# Nanobody designs against a PqqD family protein

The target is a PqqD family protein from unclassified Nitrospirota.

Target sequence: MNTSDTSENSILEKVFIKDPDIVTRKIAGELFIVPIKGKLADMQQIYTLDPVAEYIWQELGSGKNLSNIRNSIIEKFEVTEETADSDLREFISELLNAGLIRE

Starting nanobody, numbered sequentially: QVQLQESGGGLVQPGGSLRLSCAASGRTIGPYRMGWFRQAPGKGREFVASINVRDGSTDYTDSVKGRFTISRDNAKNTMYLQMNNLKPEDTATYYCARRGYLRRYGGYEEYYHWGQGTQVTVSS

Structure prediction before any mutation:
Amino acid sequence: MNTSDTSENSILEKVFIKDPDIVTRKIAGELFIVPIKGKLADMQQIYTLDPVAEYIWQELGSGKNLSNIRNSIIEKFEVTEETADSDLREFISELLNAGLIRE
Amino acid sequence: QVQLQESGGGLVQPGGSLRLSCAASGRTIGPYRMGWFRQAPGKGREFVASINVRDGSTDYTDSVKGRFTISRDNAKNTMYLQMNNLKPEDTATYYCARRGYLRRYGGYEEYYHWGQGTQVTVSS
């Protein structure tokens, strides 16, 4: 039926990559994400991340799936799996909707 | 998943008071800004008040300054809106909201997470 193959569990196996058409800069302790169209920054779509979001952003990459990232969050912030899972999924959804990451 | 649940709405006479509550279920690691918005029938949703739950700083729309007070109880994971000297124009559905992890720099803050709303009706 629908057991270990549900869409909720399958997202944890996915690896997301950062949009190649962005740049990041850390300025005064804040991480800025700037979309680039050609060689020009899109000044209307600059984003910032709070410290927890920045940690998750740094954990995203070609080699880590969301399950591994969730485990890193649990250790780093000493929170429950439920809390880490909820926060991670929320942030991933926001990044997907903004076009800053893709599968 | 963090869920937001409002309570405390009702029918009051002009000059009366109500206290709204916004209980957040579950814990979050991140975003620090929560707020109250309201929507009167046939109108858009408007900002009422916000609070940074880390440092306690607050912000209010002009029409409620001096009458409404936003506060929080971090131990109970609950935000409050004390509404005094209520007027008919305060009649609306009131929503609590929480900012997301991703924030647009240089623009208005965007709230991504919303409660279901609680009705406040001010009428004689």

All structures and binding changes here are computational predictions, not experimental observations.

## Design 1

The binder changed from P to N at position 31 (CDR1) and Y to W at position 101 (CDR3). P31 had grazed target D50, while Y101 lay against target V52, A53, D87, E90 and F91 and hydrogen-bonded to D87.

The pair was predicted to strengthen binding, and this design became the reference, the basis for further changes and comparisons. W101 gave up the D87 bond but added packing against target I56 and E94. Its larger ring probably filled this helical pocket better, although N31, still grazing D50, may have contributed.

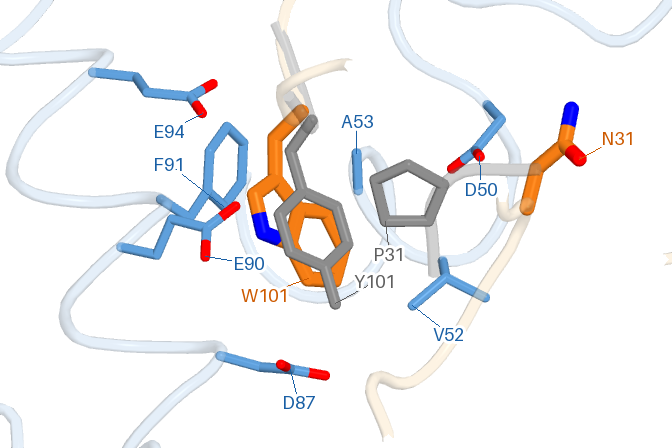
Y to W at 101 and P to N at 31, with old side chains gray, new ones orange, and target residues including D50, V52 and F91 blue. The close-ups each come from a single predicted structure, whose polar contacts are dashed; the text follows the consensus of the predictions, so the two can differ.

## Design 2

Position 101, seated in that pocket, went from W to F. Binding was predicted to weaken, so W101 stayed. The smaller ring lost its packing against target V52, I56 and E94, suggesting that size mattered as well as aromatic character.

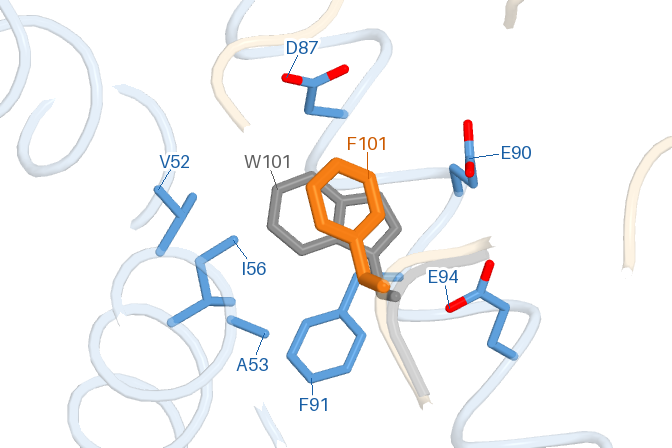
W to F at 101, with target V52, I56, F91 and E94.

## Design 3

CDR1 changed from T to D at position 28 and I to S at position 29. Both residues had touched target D87, and I29 also nestled against target V52, F77, V79 and T83.

Predicted binding weakened, and the reference stood. D28 made no lasting contact, S29 only hydrogen-bonded to D87, and binder W101 lost target I56. Lost hydrophobic packing and an acid placed near D87 were both plausible causes.

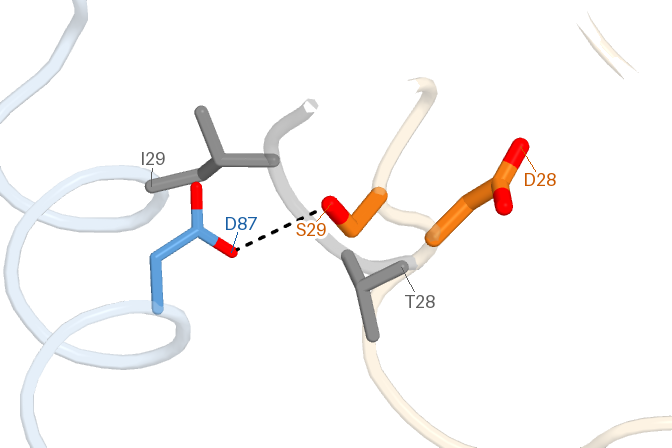
I to S at 29 and T to D at 28 near target D87, with the old binder overlaid on the new pose.

## Design 4

The change was R to K at position 98, where the CDR3 arginine formed a salt bridge with target E90. It was predicted to weaken binding and was dropped. K98 still made the bridge, so the contacts did not explain the loss; arginine's broader charged group may hold the carboxylate better.

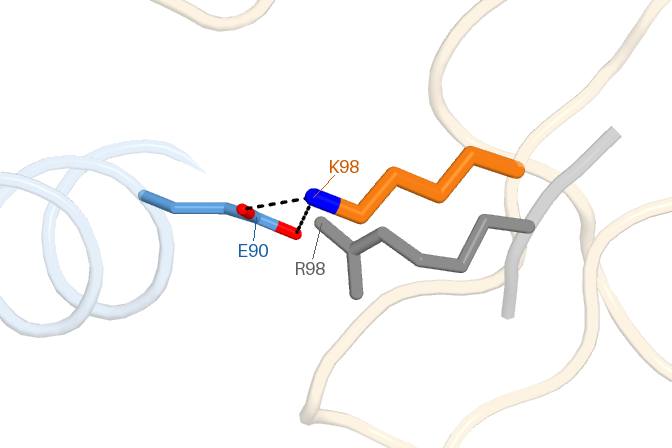
R to K at 98, with target E90.

## Design 5

This design combined G to P at position 30 with R to G at position 99. G30 had brushed target V52, and R99 had no persistent contact.

Weaker binding was predicted, and neither change was kept. P30 lost the V52 contact, while G99 only skimmed target E90. Both changes alter backbone freedom, which may have disturbed the loops.

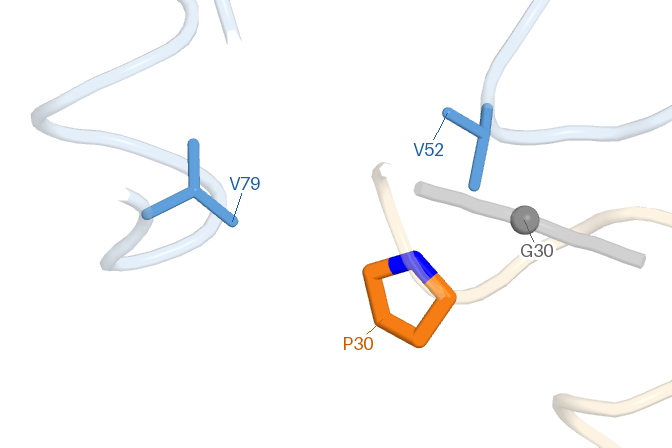
G to P at 30, with target V52 and V79.

## Design 6

The changes were R to T at position 98, W to Y at position 101 and Y to L at position 105. R98 had paired with target E90, W101 had filled the pocket, and Y105 had rested on target F32, I46 and T48.

The combination was predicted to weaken binding greatly and was discarded. Binder T98 lost the salt bridge, Y101 fell short of target I56, and binder H113 no longer leaned on E90. L105 preserved the tyrosine's contacts, making the other changes likelier causes.

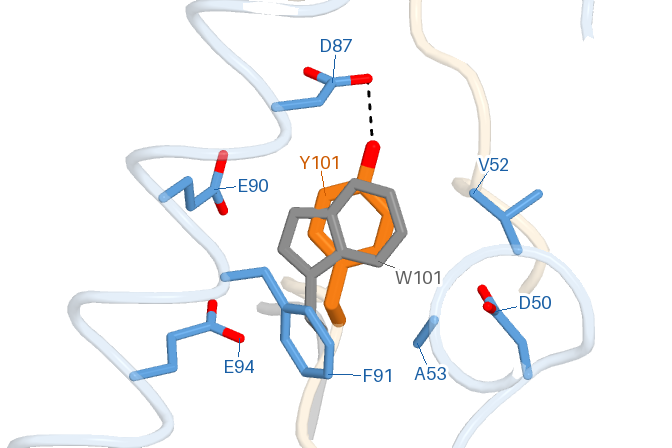
W to Y at 101, with target V52, D87, F91 and E94.

## Design 7

CDR3 changed from R to L at position 104, which had touched target Y47, and Y to A at position 112, which had touched target E94.

Predicted binding was essentially unchanged, as was the reference. L104 shifted to target Q45 and A112 made no lasting contact, so both original contacts appeared dispensable.

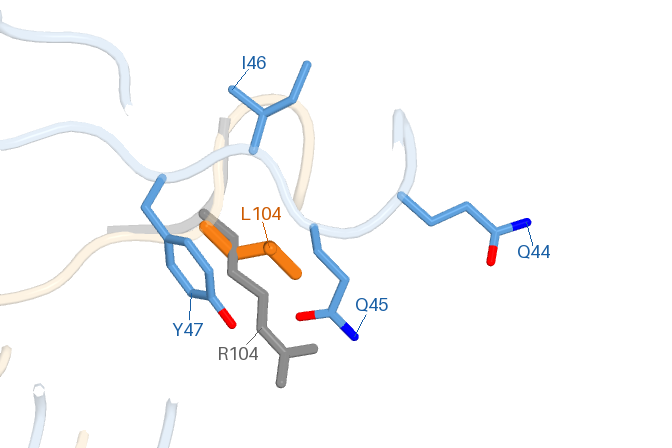
R to L at 104, with target Q45, I46 and Y47.

## Design 8

Position 102 went from L to G. This CDR3 leucine had sat among target Y47, E94, L95 and L100, with its backbone hydrogen-bonded to E94.

The change was predicted to weaken binding severely and was rejected. The binder could no longer be placed reliably. Glycine presumably left the largely hydrophobic pocket empty and loosened the loop.

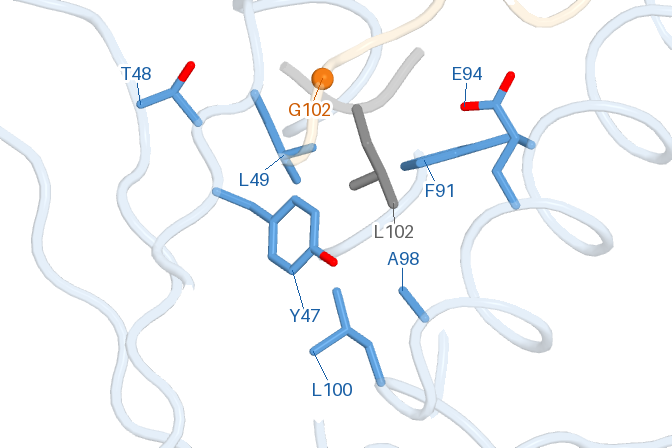
L to G at 102, with the variant overlaid on the reference pose near target Y47, F91, E94 and L100.

## Design 9

Here R to L at position 104, beside target Y47, was tried alone. It made no appreciable difference to predicted binding and was not adopted. L104 lay against target Q45 and Y47, suggesting that this position did not need a charge.

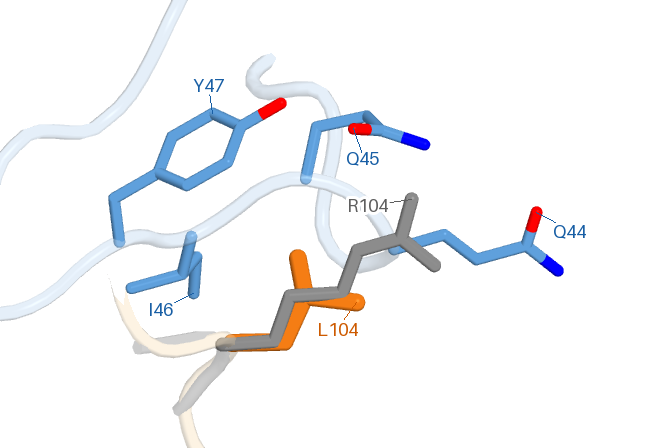
R to L at 104 on its own, with target Q45 and Y47.

## Design 10

The binder changed from Y to F at position 32, a CDR1 site without sustained target contact. This was predicted to strengthen binding and gave a new reference.

Binder F32 also stayed off the target, but binder T28 gained a hydrogen bond to target D87, and binder R103 a salt bridge to target D50. Removing the hydroxyl may have acted indirectly, by letting the loops settle differently.

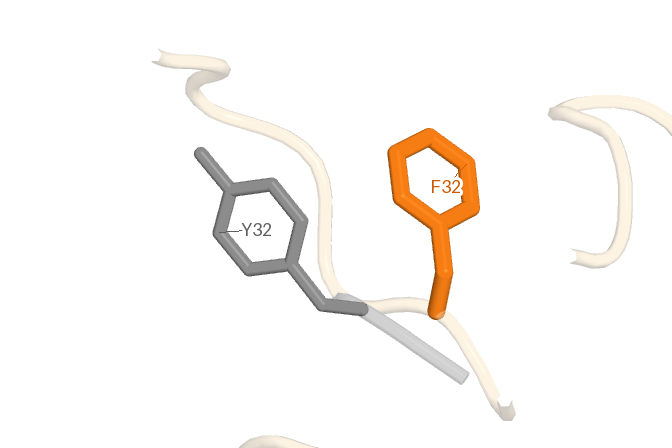
Y to F at 32, with no target residue close enough to draw.

## Design 11

The changes were R to E at position 98, L to I at position 102 and Y to N at position 105. The original residues had engaged target E90, the pocket by target L100, and the target strand residues F32 and T48, respectively.

Much weaker binding was predicted, and the reference remained. Binder E98 lost the salt bridge, I102 missed L100, and N105 held only target I46. Binder R103 also lost its bridge to target D50. Charge reversal near E90 and poorer packing could both have contributed.

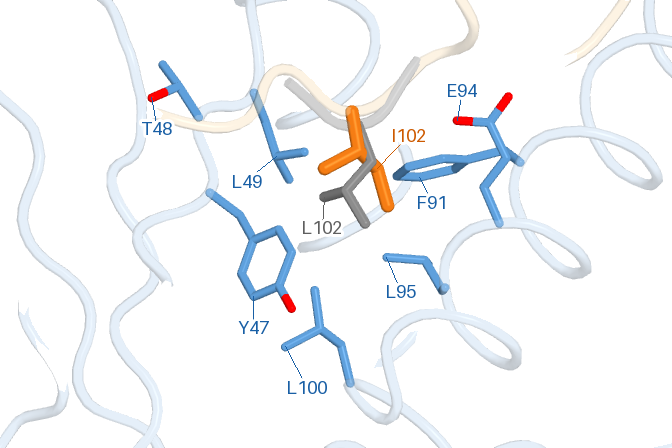
L to I at 102, with target Y47, L95 and L100.

## Design 12

This design carried R to K at position 98, R to S at position 104 and Y to V at position 112. These sites had contacted target E90, Y47 and E94, respectively.

Together they were predicted to weaken binding sharply, and none was retained. K98 now made no salt bridge, S104 and V112 only grazed the target, and binder R103 let go of target D50. Since 104 and 112 had tolerated other changes, the lost bridges were the likelier explanation.

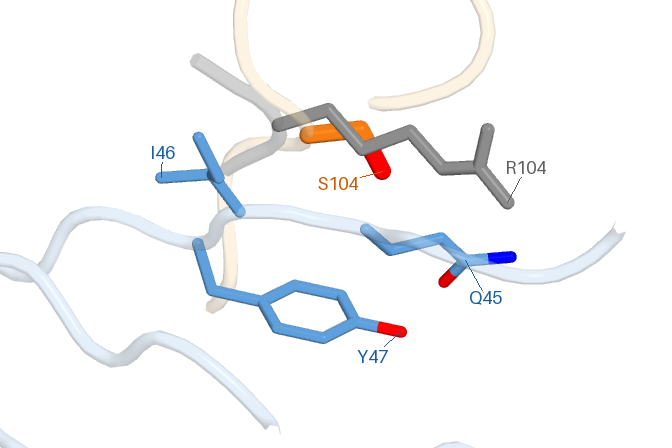
R to S at 104, with target Q45, I46 and Y47.

## Design 13

Position 107, a CDR3 site clear of the target, went from G to R. Predicted binding stayed about level, and the reference was kept. The arginine found no partner, consistent with a position outside the interface.

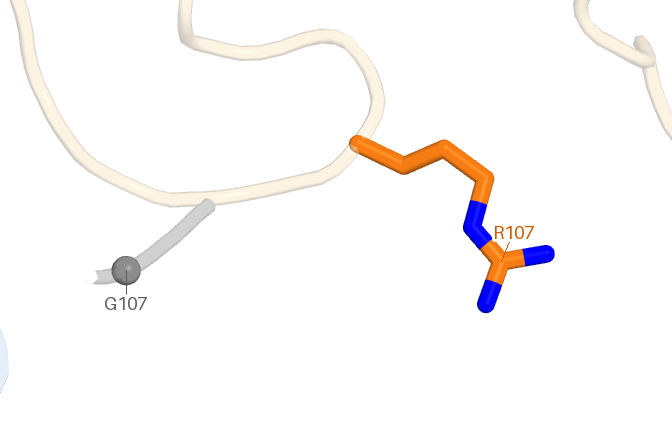
G to R at 107, with the old binder overlaid on the new pose and no target residue near enough to draw.

## Design 14

The changes were R to E at position 99, G to R at position 107 and Y to D at position 112. Of the old residues, only Y112 had a persistent contact, with target E94.

The set was predicted to strengthen binding and became the reference. E99 and R107 stayed off the target, and D112 sat near the like-charged E94, so their contacts did not explain the gain. Elsewhere, binder V2 gained a backbone hydrogen bond to target E90 and binder I29 packed against target D87, while binder Q1 lost its bond to target S86. A small shift in pose may have helped, but no single change could be credited.

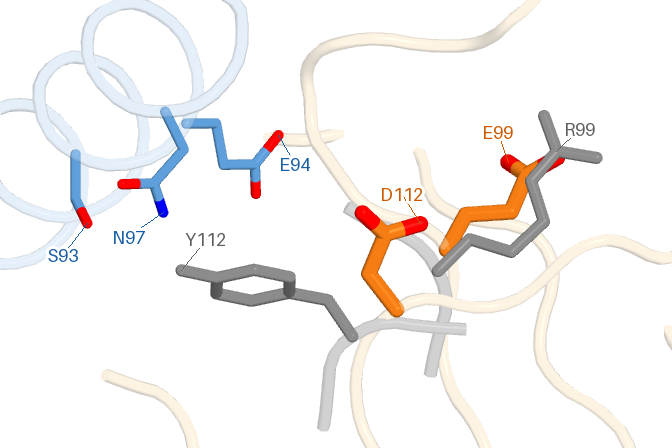
Y to D at 112 and R to E at 99, with target S93, E94 and N97.

## Design 15

The binder changed from R to S at position 27, I to D at position 29 and R to V at position 103. R27 had skimmed target T83 and D87, I29 had covered target V52, F77 and V79, and R103 had bridged to target D50.

A large weakening of binding was predicted, so the reference stood. S27 made only glancing contacts, and D29 left the hydrophobic patch, which probably suits a charge poorly. V103 kept the backbone bond to target T48 but lost the bridge.

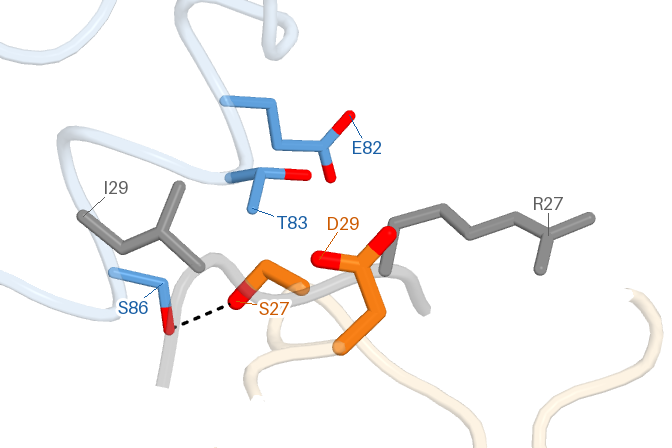
I to D at 29 and R to S at 27 near target E82, T83 and S86, with the old binder overlaid on the new pose.

## Design 16

The changes were W to H at position 101, in the helical pocket, and R to S at position 103, the partner of target D50.

They were predicted to weaken binding considerably and were dropped. H101 hydrogen-bonded to target D50 and E90 but lost target V52, A53 and I56, while S103 kept only its backbone bond to target T48. The new polar contacts apparently could not replace the packing and salt bridge.

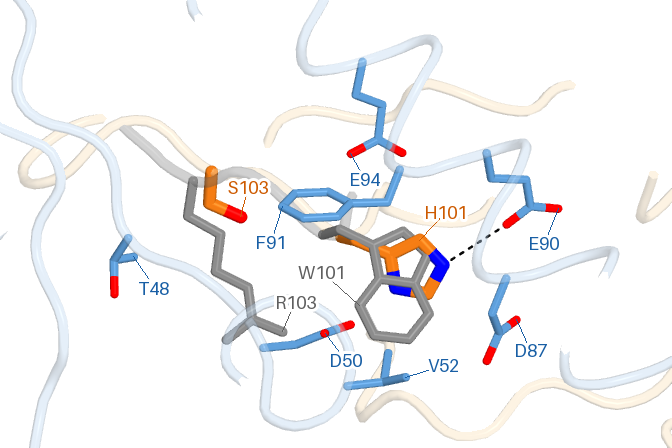
W to H at 101 and R to S at 103, with target T48, D50, V52 and E90.

## Design 17

CDR3 changed from Y to E at position 108 and E to N at position 110, neither of which had held the target. Predicted binding hardly moved, and the reference remained. Both new residues also stayed clear, and binder H113 lost its hydrogen bond to target E90 at little apparent cost.

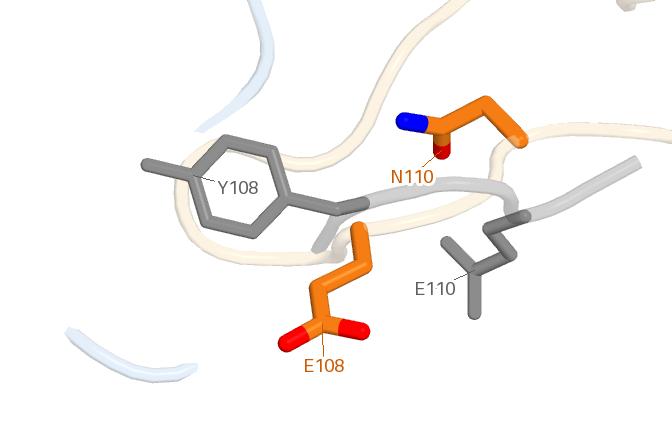
Y to E at 108 and E to N at 110, with no target residue close enough to draw.

## Design 18

This design combined N to P at position 31, R to N at position 54 (CDR2) and W to Y at position 101. N31 had brushed target D50 and V52, R54 had no lasting contact, and W101 had reached target I56.

Binding was predicted to weaken greatly, and the design was set aside. Y101 regained its bond to target D87 but stopped packing against I56 and E94, while binder V2 and T28 lost their hydrogen bonds. This again suggested a preference for tryptophan, without isolating it.

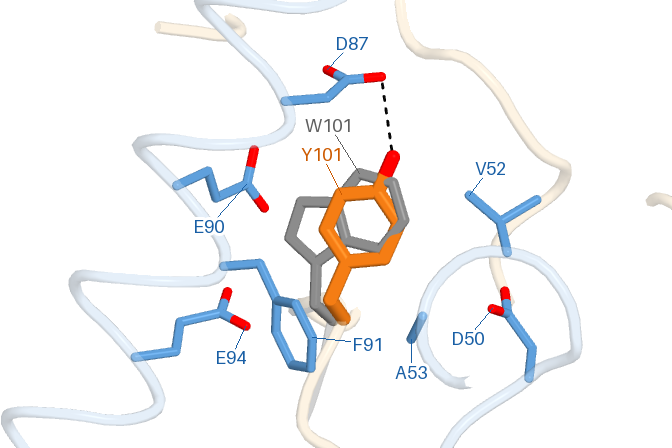
W to Y at 101, with target V52, D87, F91 and E94.

## Design 19

The changes were F to Y at position 32, L to D at position 102 and Y to D at position 105. Binder F32 had grazed target E90, L102 had occupied its pocket, and Y105 had lain along target F32, I46 and T48.

They were predicted to weaken binding drastically and were rejected. No dependable binding arrangement emerged. Placing acids against largely hydrophobic surfaces, one beside target E94, was the likely cause.

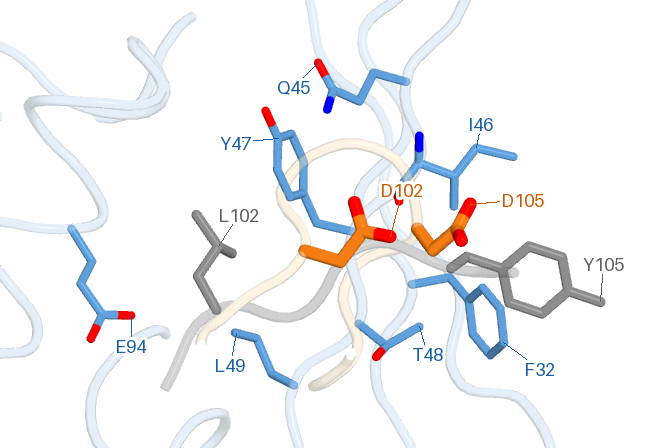
L to D at 102 and Y to D at 105, with the variant overlaid on the reference pose near target F32, I46, Y47 and E94.

## What the predictions favor

Design 14 was the best overall, carrying binder N31, F32, E99, W101, R107 and D112. It had a confidently modelled interface and was predicted to bind much more strongly than the starting nanobody.

Final sequence: QVQLQESGGGLVQPGGSLRLSCAASGRTIGNFRMGWFRQAPGKGREFVASINVRDGSTDYTDSVKGRFTISRDNAKNTMYLQMNNLKPEDTATYYCAREGWLRRYGRYEEYDHWGQGTQVTVSS

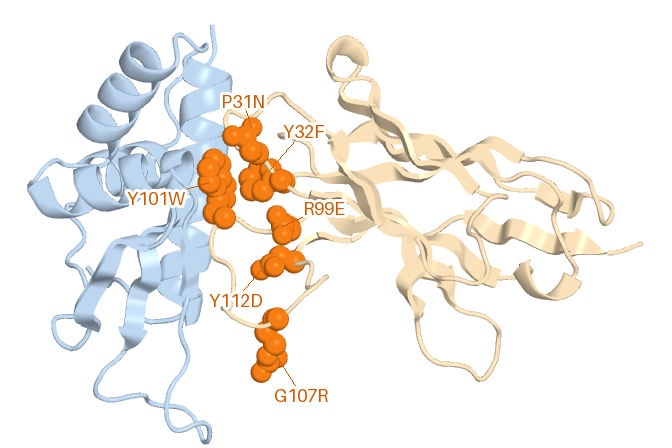
The final complex, with the target pale blue, the binder pale orange and changed side chains as orange spheres.

The predictions favor hydrophobic anchors on the binder: tryptophan at 101 reaching target I56 and F91, leucine at 102 among target Y47, L95 and L100, and isoleucine at 29 on target V52, F77 and V79. Arginines at 98 and 103 suit target E90 and D50. The binder backbone at 103 and 105 pairs with target T48 and I46, and a bulky side chain at 105 covers target F32. Phenylalanine is preferred to tyrosine at binder position 32, apparently indirectly.

Binder positions 104, 107, 108, 110 and 112 appear to leave room for variation. The predictions argue against shrinking the anchors, making them polar or acidic, or replacing R98, even with lysine.